# Tuning an antibody against a helical Bacillaceae protein

The target, a group-specific protein from Bacillaceae (possibly one domain of it): MFDVETLIAIRRRADELSYQCMNRKLANDPQELKMALDNICRALGTFAEVEIHRIRNENIAYDPQSYIKGRLAFAYKAMKTVPRDDSHTA

The starting antibody Fv: VH: EVQLQQSGAELVRPGALVKLSCKASGFTFTSYFMHWVKQRPEQGLEWIGRINPRNGNTIYDPKFQGKASITADTSSNTAYLQLSSLTSEDTAVYYCARSLNEFYTNFLAYWGQGTSVTVSS VL: DIQMTQSPASLSVSVGETVTITCRASENIGGFLAWYQQKQGKSPQLLVYAADDLADGVPSRFSGSGSGTQYSLKINSLQSEDFGNYYCQHTLGINLLTFGGGTKLEIK

Computed backbone of the complex, before any changes:
């Protein structure tokens, strides 16, 4: 079960990731963007799964908030790593 | 400074129950997950489970379901591990540990000094 | 359940050598892996988290690497205080938290 403080923290991290994406001068490595996207998609999929279980009145067998937090932390980590390739940074 | 102070050594008989404590200081207790880890003599580390002190939610390794009970008291900033129906297999050092940060809830950055539990007749 | 295979189980090396310890997972764990050091008679200490991030206060001679199912801890220029036990640990939500079997690092 999520609490409001956890959801606010998750929303704040998602906002930070969105800001990092819009700051193109920091990220040029396609593999790091792919890793970030994969983690974000897995976090989003888990939110959907939680909502499906809620609508069906079913319990979830794992800790969705810990999983989502971890996935967003890894996405954030991937976005902060900047490989140096200055030939096409304009 | 983050500190985790664990309760003293326990010498108990088979079939008994023991409750270990881990008093936290130097951080906001409800913001981090608290974990318990078992280490038998000359053996590796076994994760027992963890608690989110904010809401009391617990997850246990299946091997410890029915053996271990983890609780937290936010008024005293203390996490507890209760072990029931003790046998010689429960003779071990038990560690409490705090998560790295609010998002990395399952990396164990800060550890208590350990509590020795000896189960003997 | 994700199985973790840590190797080698023990290693005898000299001060100044470079050591590599490996941890293999039975399925992709996406970098959700940590390394811990435990010196004799002491609590474990976090060395590396998220596969390759050094914990605060850990000397730069330690490094982590890997992705997918295979991860490594490397210790460059081994010091006398580095002898002890090393454990990998995975955490990918669903499968909770599992330690590897450990590696005992001994002086040769």
């Amino acid at each position: 079960m999520f609490d409001v403080e956890t959801l606010i923290a998750i929303r704040r991290r998602a906002d930070e990731l969105s800001y990092q994406c819009m700051n193109r001068k920091l990220a040029n490595d396609p593999q790091e963007l792919k890793m970030a996207l994969d983690n974000i998609c897995r976090a989003l999929g888990t939110f959907a799964e939680v909502e499906i279980h809620r609508i069906r009145n079913e319990n979830i067998a794992y800790d969705p908030q810990s999983y989502i937090k971890g996935r967003l932390a890894f996405a954030y980590k991937a976005m902060k790593t900047v490989p140096r390739d200055d030939s096409h940074t304009a | 400074e983050v500190q985790l102070q664990q309760s003293g050594a326990e010498l108990v008989r088979p079939g008994a129950l023991v409750k270990l404590s881990c008093k936290a200081s130097g951080f906001t207790f409800t913001s981090y997950f608290m974990h318990w880890v078992k280490q038998r003599p000359e053996q590796g580390l076994e994760w027992i489970g963890r608690i989110n002190p904010r809401n009391g939610n617990t997850i246990y390794d299946p091997k410890f379901q029915g053996k271990a009970s983890i609780t937290a008291d936010t008024s005293s900033n203390t996490a507890y591990l209760q072990l029931s129906s003790l046998t010689s297999e429960d003779t071990a050092v038990y560690y409490c540990a705090r998560s790295l940060n609010e998002f990395y809830t399952n990396f164990l950055a800060y550890w208590g000094q350990g509590t020795s539990v000896t189960v003997s007749s | 359940d994700i199985q973790m295979t840590q190797s080698p189980a023990s290693l005898s090396v000299s001060v100044g050598e470079t050591v590599t310890i490996t941890c293999r997972a039975s399925e992709n764990i996406g970098g959700f892996l940590a390394w811990y050091q435990q010196k004799q008679g002491k609590s474990p200490q976090l060395l590396v988290y998220a596969a390759d991030d050094l914990a605060d206060g850990v000397p730069s001679r330690f490094s982590g690497s890997g992705s997918g199912t295979q991860y490594s801890l490397k210790i460059n220029s081994l010091q006398s205080e580095d002898f002890g036990n090393y454990y990998c640990q995975h955490t990918l939500g669903i499968n909770l938290l599992t330690f590897g079997g450990g590696t005992k690092l001994e002086i040769k």

The site is mostly helical. Target residues A9, I10 and R13 lie beside a stretch running from S66 to K77, with the acidic D3 and D63 in loops. Antibody positions are marked heavy or light and numbered sequentially along each chain; residues with no chain label belong to the target.

Every structure and outcome here is a model's prediction, untested by experiment. Each design mutates the current lead, the best sequence so far, and is compared with it.

## The light-chain side

The first design combines heavy Y104L, light F32R and light I94V. Its predicted affinity is lower than that of the starting antibody, which remains the current lead.

In CDR-L1, light F32 lies against G70, R71 and F74. Arginine keeps F74 and hydrogen bonds to N39, but brings a positive charge close to R71. Heavy L104 still meets A73 and F74, while light V94 keeps Y62 and adds Y67. Repulsion from R71 is a reasonable suspect, though the three mutations cannot be separated.

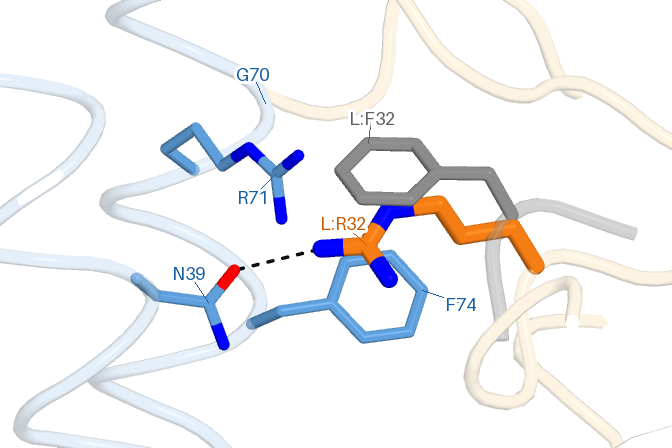
Light F32R beside N39, G70, R71 and F74, with the old side chain in gray, the new one in orange and target residues in blue. Throughout, dashed lines are the polar contacts of just the one model drawn; some don't hold up in repeat predictions, and the text doesn't count them.

Next comes light I94K alone, in CDR-L3. This variant is predicted to bind more avidly than the current lead, and takes its place.

Isoleucine rests only against Y62. Lysine lies along both Y62 and Y67 and forms a salt bridge with E49. The fit probably comes from its two-part chemistry: a hydrocarbon stem for the aromatic rings and a charged tip for the acid.

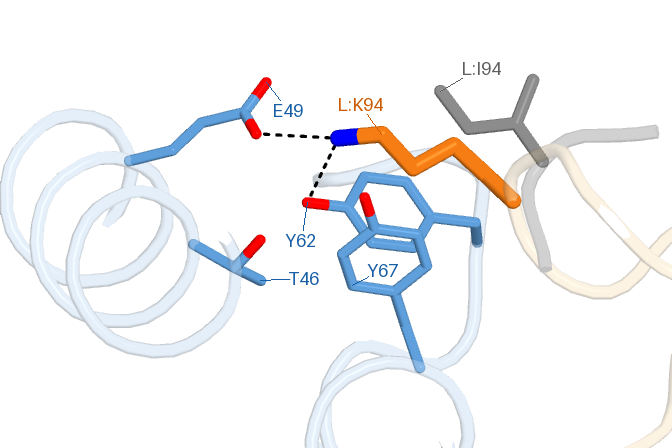
Light I94K with target residues T46, E49, Y62 and Y67.

## The heavy-chain loops

With heavy F33I and heavy F107S, the modelled interface is about as stable as before, so neither is kept.

Heavy F33, in CDR-H1, contacts S66, and heavy F107, in CDR-H3, contacts F74. Neither replacement holds a steady contact, and heavy F103 loses I10, although heavy R50 gains a hydrogen bond to S66. The two rings may contribute little, or the new bond may offset their loss.

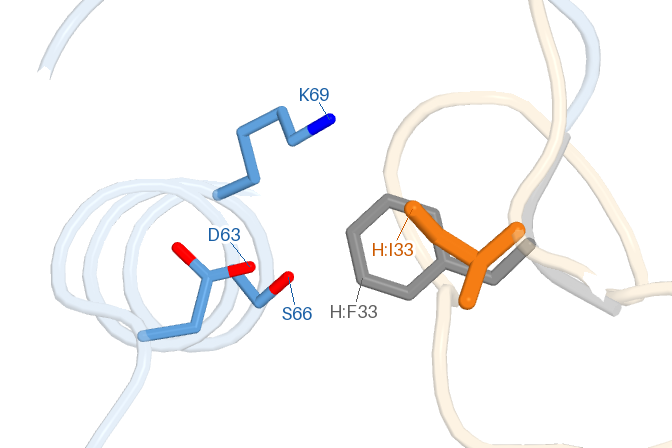
Heavy F33I with target residues D63, S66 and K69.

Heavy F103W, in CDR-H3, brings no predicted change in engagement of the target and is set aside.

Tryptophan covers the same patch as phenylalanine: A9, I10, R13 and K69. Elsewhere, heavy R54 fits less closely against E5. The patch offers small and branched nonpolar groups alongside the long stems of two basic residues, a surface that apparently suits either ring.

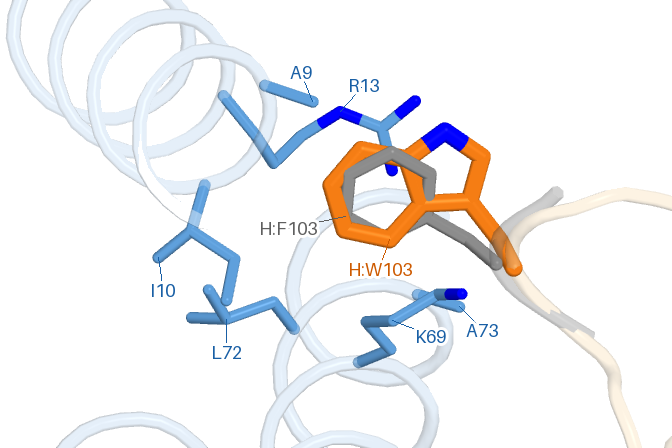
Heavy F103W with target residues A9, I10, R13, K69, L72 and A73.

The next design carries heavy F103R, heavy F107M and light N95R. Its predicted affinity is far below the current lead's, and it is dropped.

Heavy R103 gives up A9, I10 and K69, settling against A73 and the like-charged R13. Heavy M107 loses F74, and light 95 has no steady contact before or after. Light K94 adds packing and a hydrogen bond at T46. Trading a ring for a positive charge beside R13 looks costly, but that mutation is not isolated here.

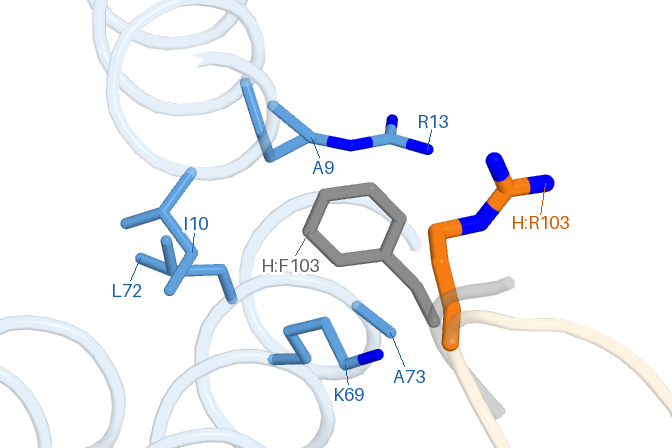
Heavy F103R with target residues A9, I10, R13, K69, L72 and A73.

Heavy R50Y is then paired with heavy F103W. This variant is expected to bind more tightly than the current lead, and both mutations carry forward.

In CDR-H2, heavy R50 forms a salt bridge with D63. Tyrosine instead hydrogen bonds to D63 and lays its ring against it, and heavy N57 gains a hydrogen bond to the same residue. Heavy W103 keeps the phenylalanine's partners. Because F103W alone is neutral, the gain probably comes from R50Y, at least alongside tryptophan. A close, uncharged fit can be worth more than a salt bridge.

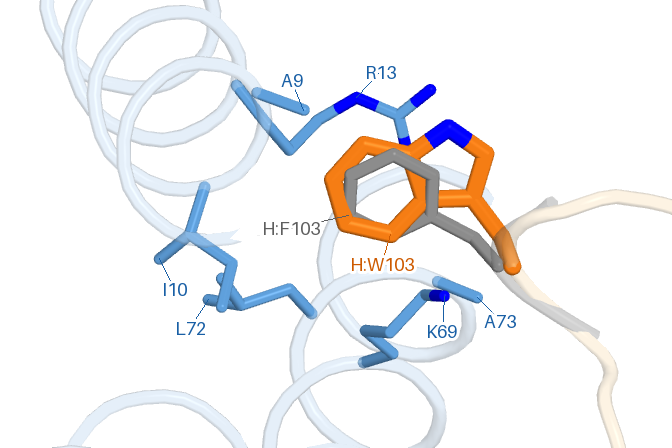
Heavy F103W, here in the double mutant, with A9, I10, R13, K69, L72 and A73.

Heavy W103S leaves the modelled interface less stable and is discarded.

Where tryptophan spans A9, I10, R13 and K69, serine only grazes R13, K69, G70 and A73. Farther off, heavy Y50 loses its hydrogen bond to D63 and heavy I59 loses contact with that residue, while light N95 picks up Y62. This single mutation suggests that the large ring both covers its own patch and helps seat the other loops.

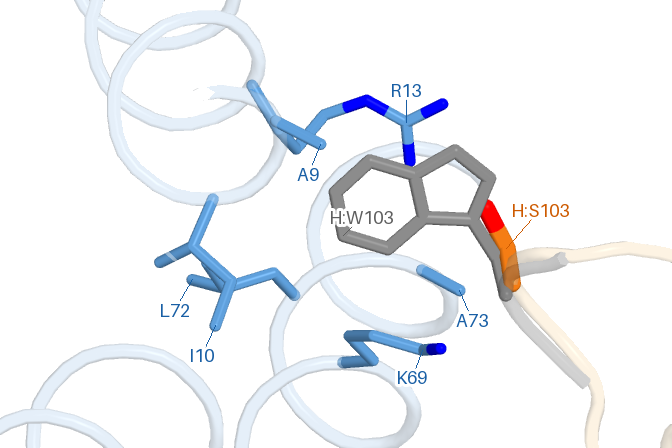
Heavy W103S with target residues A9, I10, R13, K69, L72 and A73.

For heavy R54K, in CDR-H2, computed engagement of the target is essentially unchanged, and the current lead stands.

Arginine lies against D3 and E5, with a salt bridge to E5 and a hydrogen bond to T6. Lysine retains the D3 contact and the salt bridge but lets go of T6. Either positive side chain seems to serve this acidic corner.

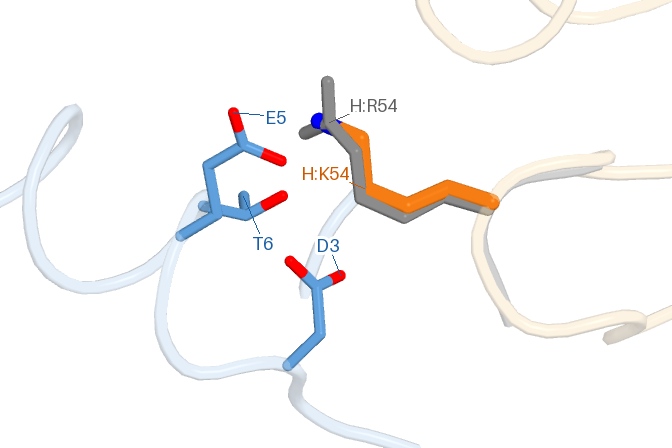
Heavy R54K with target residues D3, E5 and T6.

## Around Y62, D63 and S66

Another design joins heavy I59E, light F32W and light K94R. Predicted affinity falls far below the current lead's, so none is kept.

Heavy I59, in CDR-H2, sits against Y62 and D63. Glutamate only brushes these and A61, and heavy Y50 no longer rests on D63. Light W32 keeps G70, R71 and F74. Light R94 preserves the E49 salt bridge and adds a hydrogen bond to Y62, but loses Y67. An acid near D63 could be unfavorable, though either light-chain mutation may share the blame.

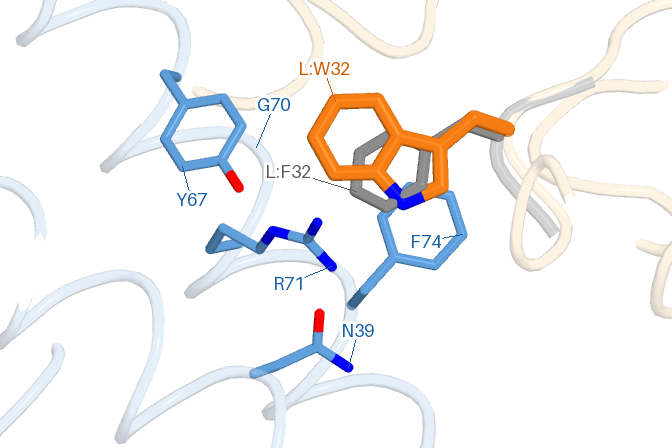
Light F32W with target residues N39, Y67, G70, R71 and F74.

Heavy F33H, heavy R54K and heavy L108M come together next. The variant is predicted to bind more avidly than the current lead and replaces it, with all three retained.

Heavy H33 only skims D63 and S66, where phenylalanine sat against S66. Heavy K54 again keeps D3 and the E5 salt bridge without the T6 bond. Heavy 108, in CDR-H3, makes no steady target contact as either residue. These contacts do not explain the gain. R54K is neutral alone, and the other two are never tested separately.

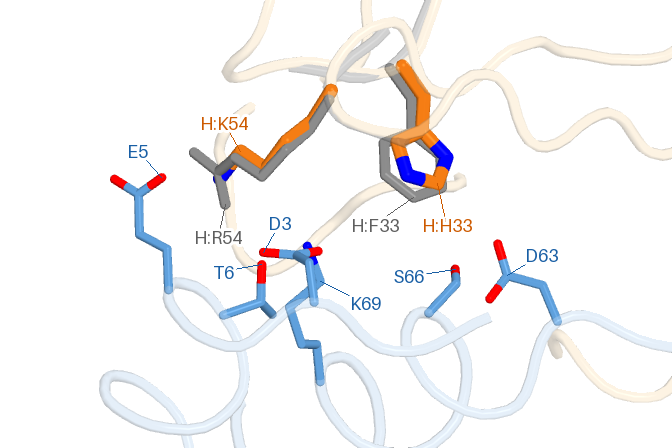
Heavy R54K and heavy F33H with target residues D3, E5, T6, D63, S66 and K69.

## CDR-H3 and its partner loops

After heavy E102D and heavy W103E, the interface is predicted to be less stable, and the current lead stays.

Heavy 102 keeps its backbone hydrogen bond to K69. Heavy E103 forms a salt bridge with R13 and touches A73, but abandons A9, I10 and K69. Heavy H33 gains a hydrogen bond to S66 as heavy T105 loses one, and packing disappears between heavy Y50 and D63 and between heavy K54 and D3. A complementary charge seems a poor substitute for the ring, although E102D may also contribute.

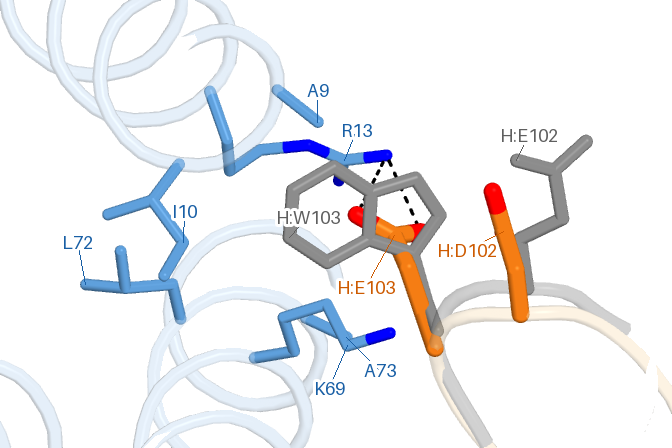
Heavy W103E and heavy E102D with target residues A9, I10, R13, K69, L72 and A73.

Heavy Y50R, heavy W103F and light G31Y together bring a large predicted loss in engagement and are dropped.

Heavy R50 trades tyrosine's packing and hydrogen bond for the original D63 salt bridge, while heavy F103 covers the usual patch. In CDR-L1, light G31 hardly reaches F74, whereas tyrosine meets both F74 and M35. Heavy K54 loses D3, and heavy I59 loses D63. Undoing an earlier favorable pair likely explains part of the drop. Replacing a flexible glycine could add to it, despite the new contacts.

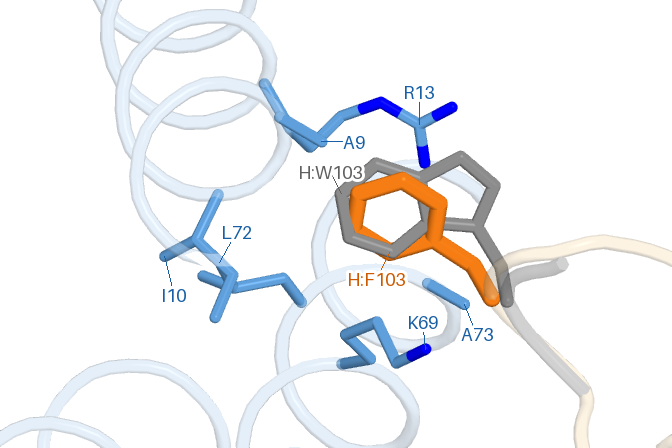
Heavy W103F with target residues A9, I10, R13, K69, L72 and A73.

The design with heavy W103K and light K94I has far lower predicted affinity than the current lead and goes no further.

The model cannot place this antibody reliably, so there are no new contacts to interpret. The mutations remove the ring over A9, I10, R13 and K69 and the lysine paired with E49. Earlier single mutations suggest that both matter, but their shares of this loss are unknown.

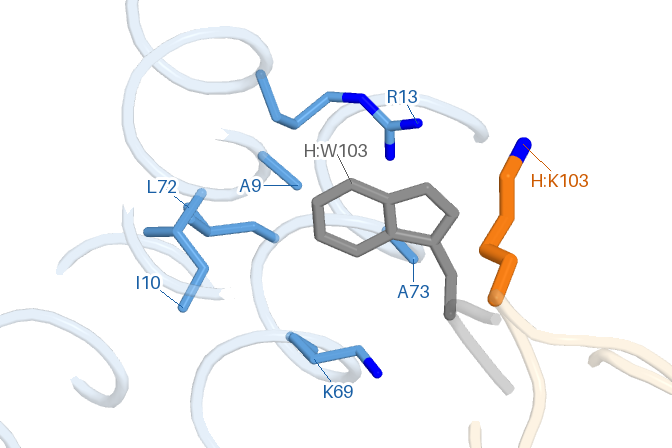
Heavy W103K with target residues A9, I10, R13, K69, L72 and A73.

## Glycines in the light-chain loops

The light G93E variant is expected to bind about as well as the current lead and is not adopted.

This CDR-L3 glycine makes only glancing contact with Y62 and Y67. Glutamate reaches D63, S66 and Y67 and hydrogen bonds to S66, while heavy Y50 loses its packing against D63. That loss, or the cost of bringing two acids together, may cancel the added contacts.

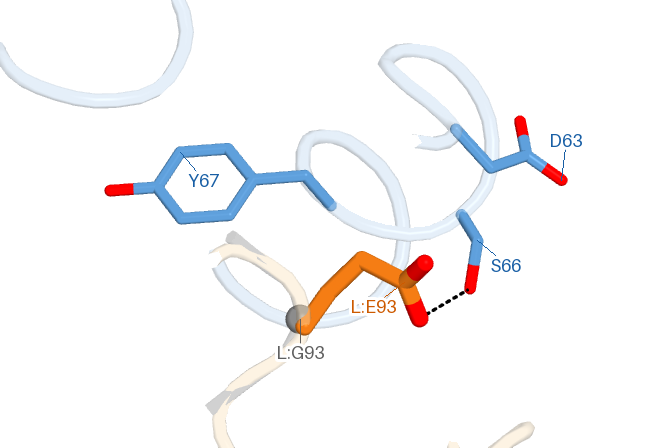
Light G93E with target residues D63, S66 and Y67.

With light G30F, in CDR-L1, the modelled interface is about as stable as before, and the current lead is unchanged.

Glycine scarcely meets F74, while phenylalanine leans against R42 and R71. Aromatic rings can pair well with arginine, but the contacts do not reveal why this one brings no net gain.

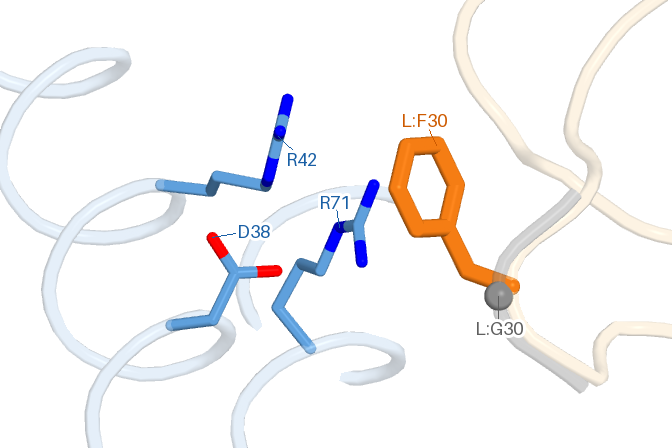
Light G30F with target residues D38, R42 and R71.

## What this target wants

The best design overall carries heavy F33H, R50Y, R54K, F103W and L108M, plus light I94K. It is predicted to bind far better than the starting antibody, with a confidently modelled interface.

Its sequence: VH: EVQLQQSGAELVRPGALVKLSCKASGFTFTSYHMHWVKQRPEQGLEWIGYINPKNGNTIYDPKFQGKASITADTSSNTAYLQLSSLTSEDTAVYYCARSLNEWYTNFMAYWGQGTSVTVSS VL: DIQMTQSPASLSVSVGETVTITCRASENIGGFLAWYQQKQGKSPQLLVYAADDLADGVPSRFSGSGSGTQYSLKINSLQSEDFGNYYCQHTLGKNLLTFGGGTKLEIK

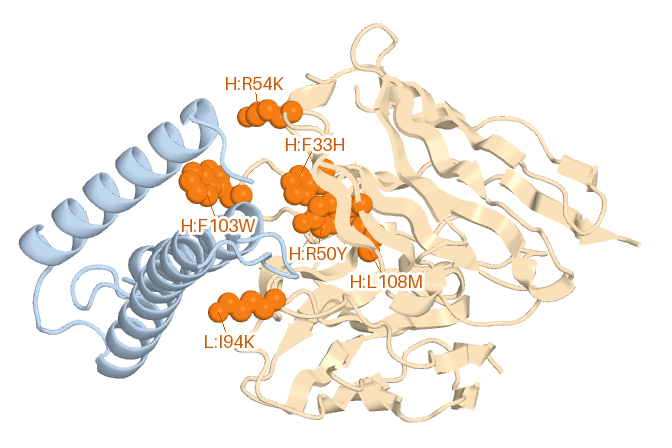
The final complex, with the target in pale blue, the antibody in pale orange and side chains that differ from the start as orange spheres.

The predictions favor a large aromatic at heavy 103, either phenylalanine or tryptophan, over A9, I10, R13 and K69. They favor lysine at light 94, lying along Y62 and Y67 to reach E49, and tyrosine at heavy 50 against D63. At heavy 54, lysine and arginine serve about equally beside D3 and E5.

Other contacts persist from the start, though none is tested alone. Heavy Y104, heavy F107, light F32 and light A50 surround F74, and light D52 and D53 pair with K77. Heavy I59 meets Y62 and D63, heavy T105 hydrogen bonds to S66, and heavy E102 keeps a backbone hydrogen bond with K69.

The clearest thing to avoid is losing the ring at heavy 103, since every design with serine or a charged residue there is predicted to bind less well. On weaker evidence from combined mutations, the predictions also disfavor a positive charge at light 32 near R71 and an acid at heavy 59 near D63. Extra contacts from light 30 or 93 bring no predicted benefit on their own.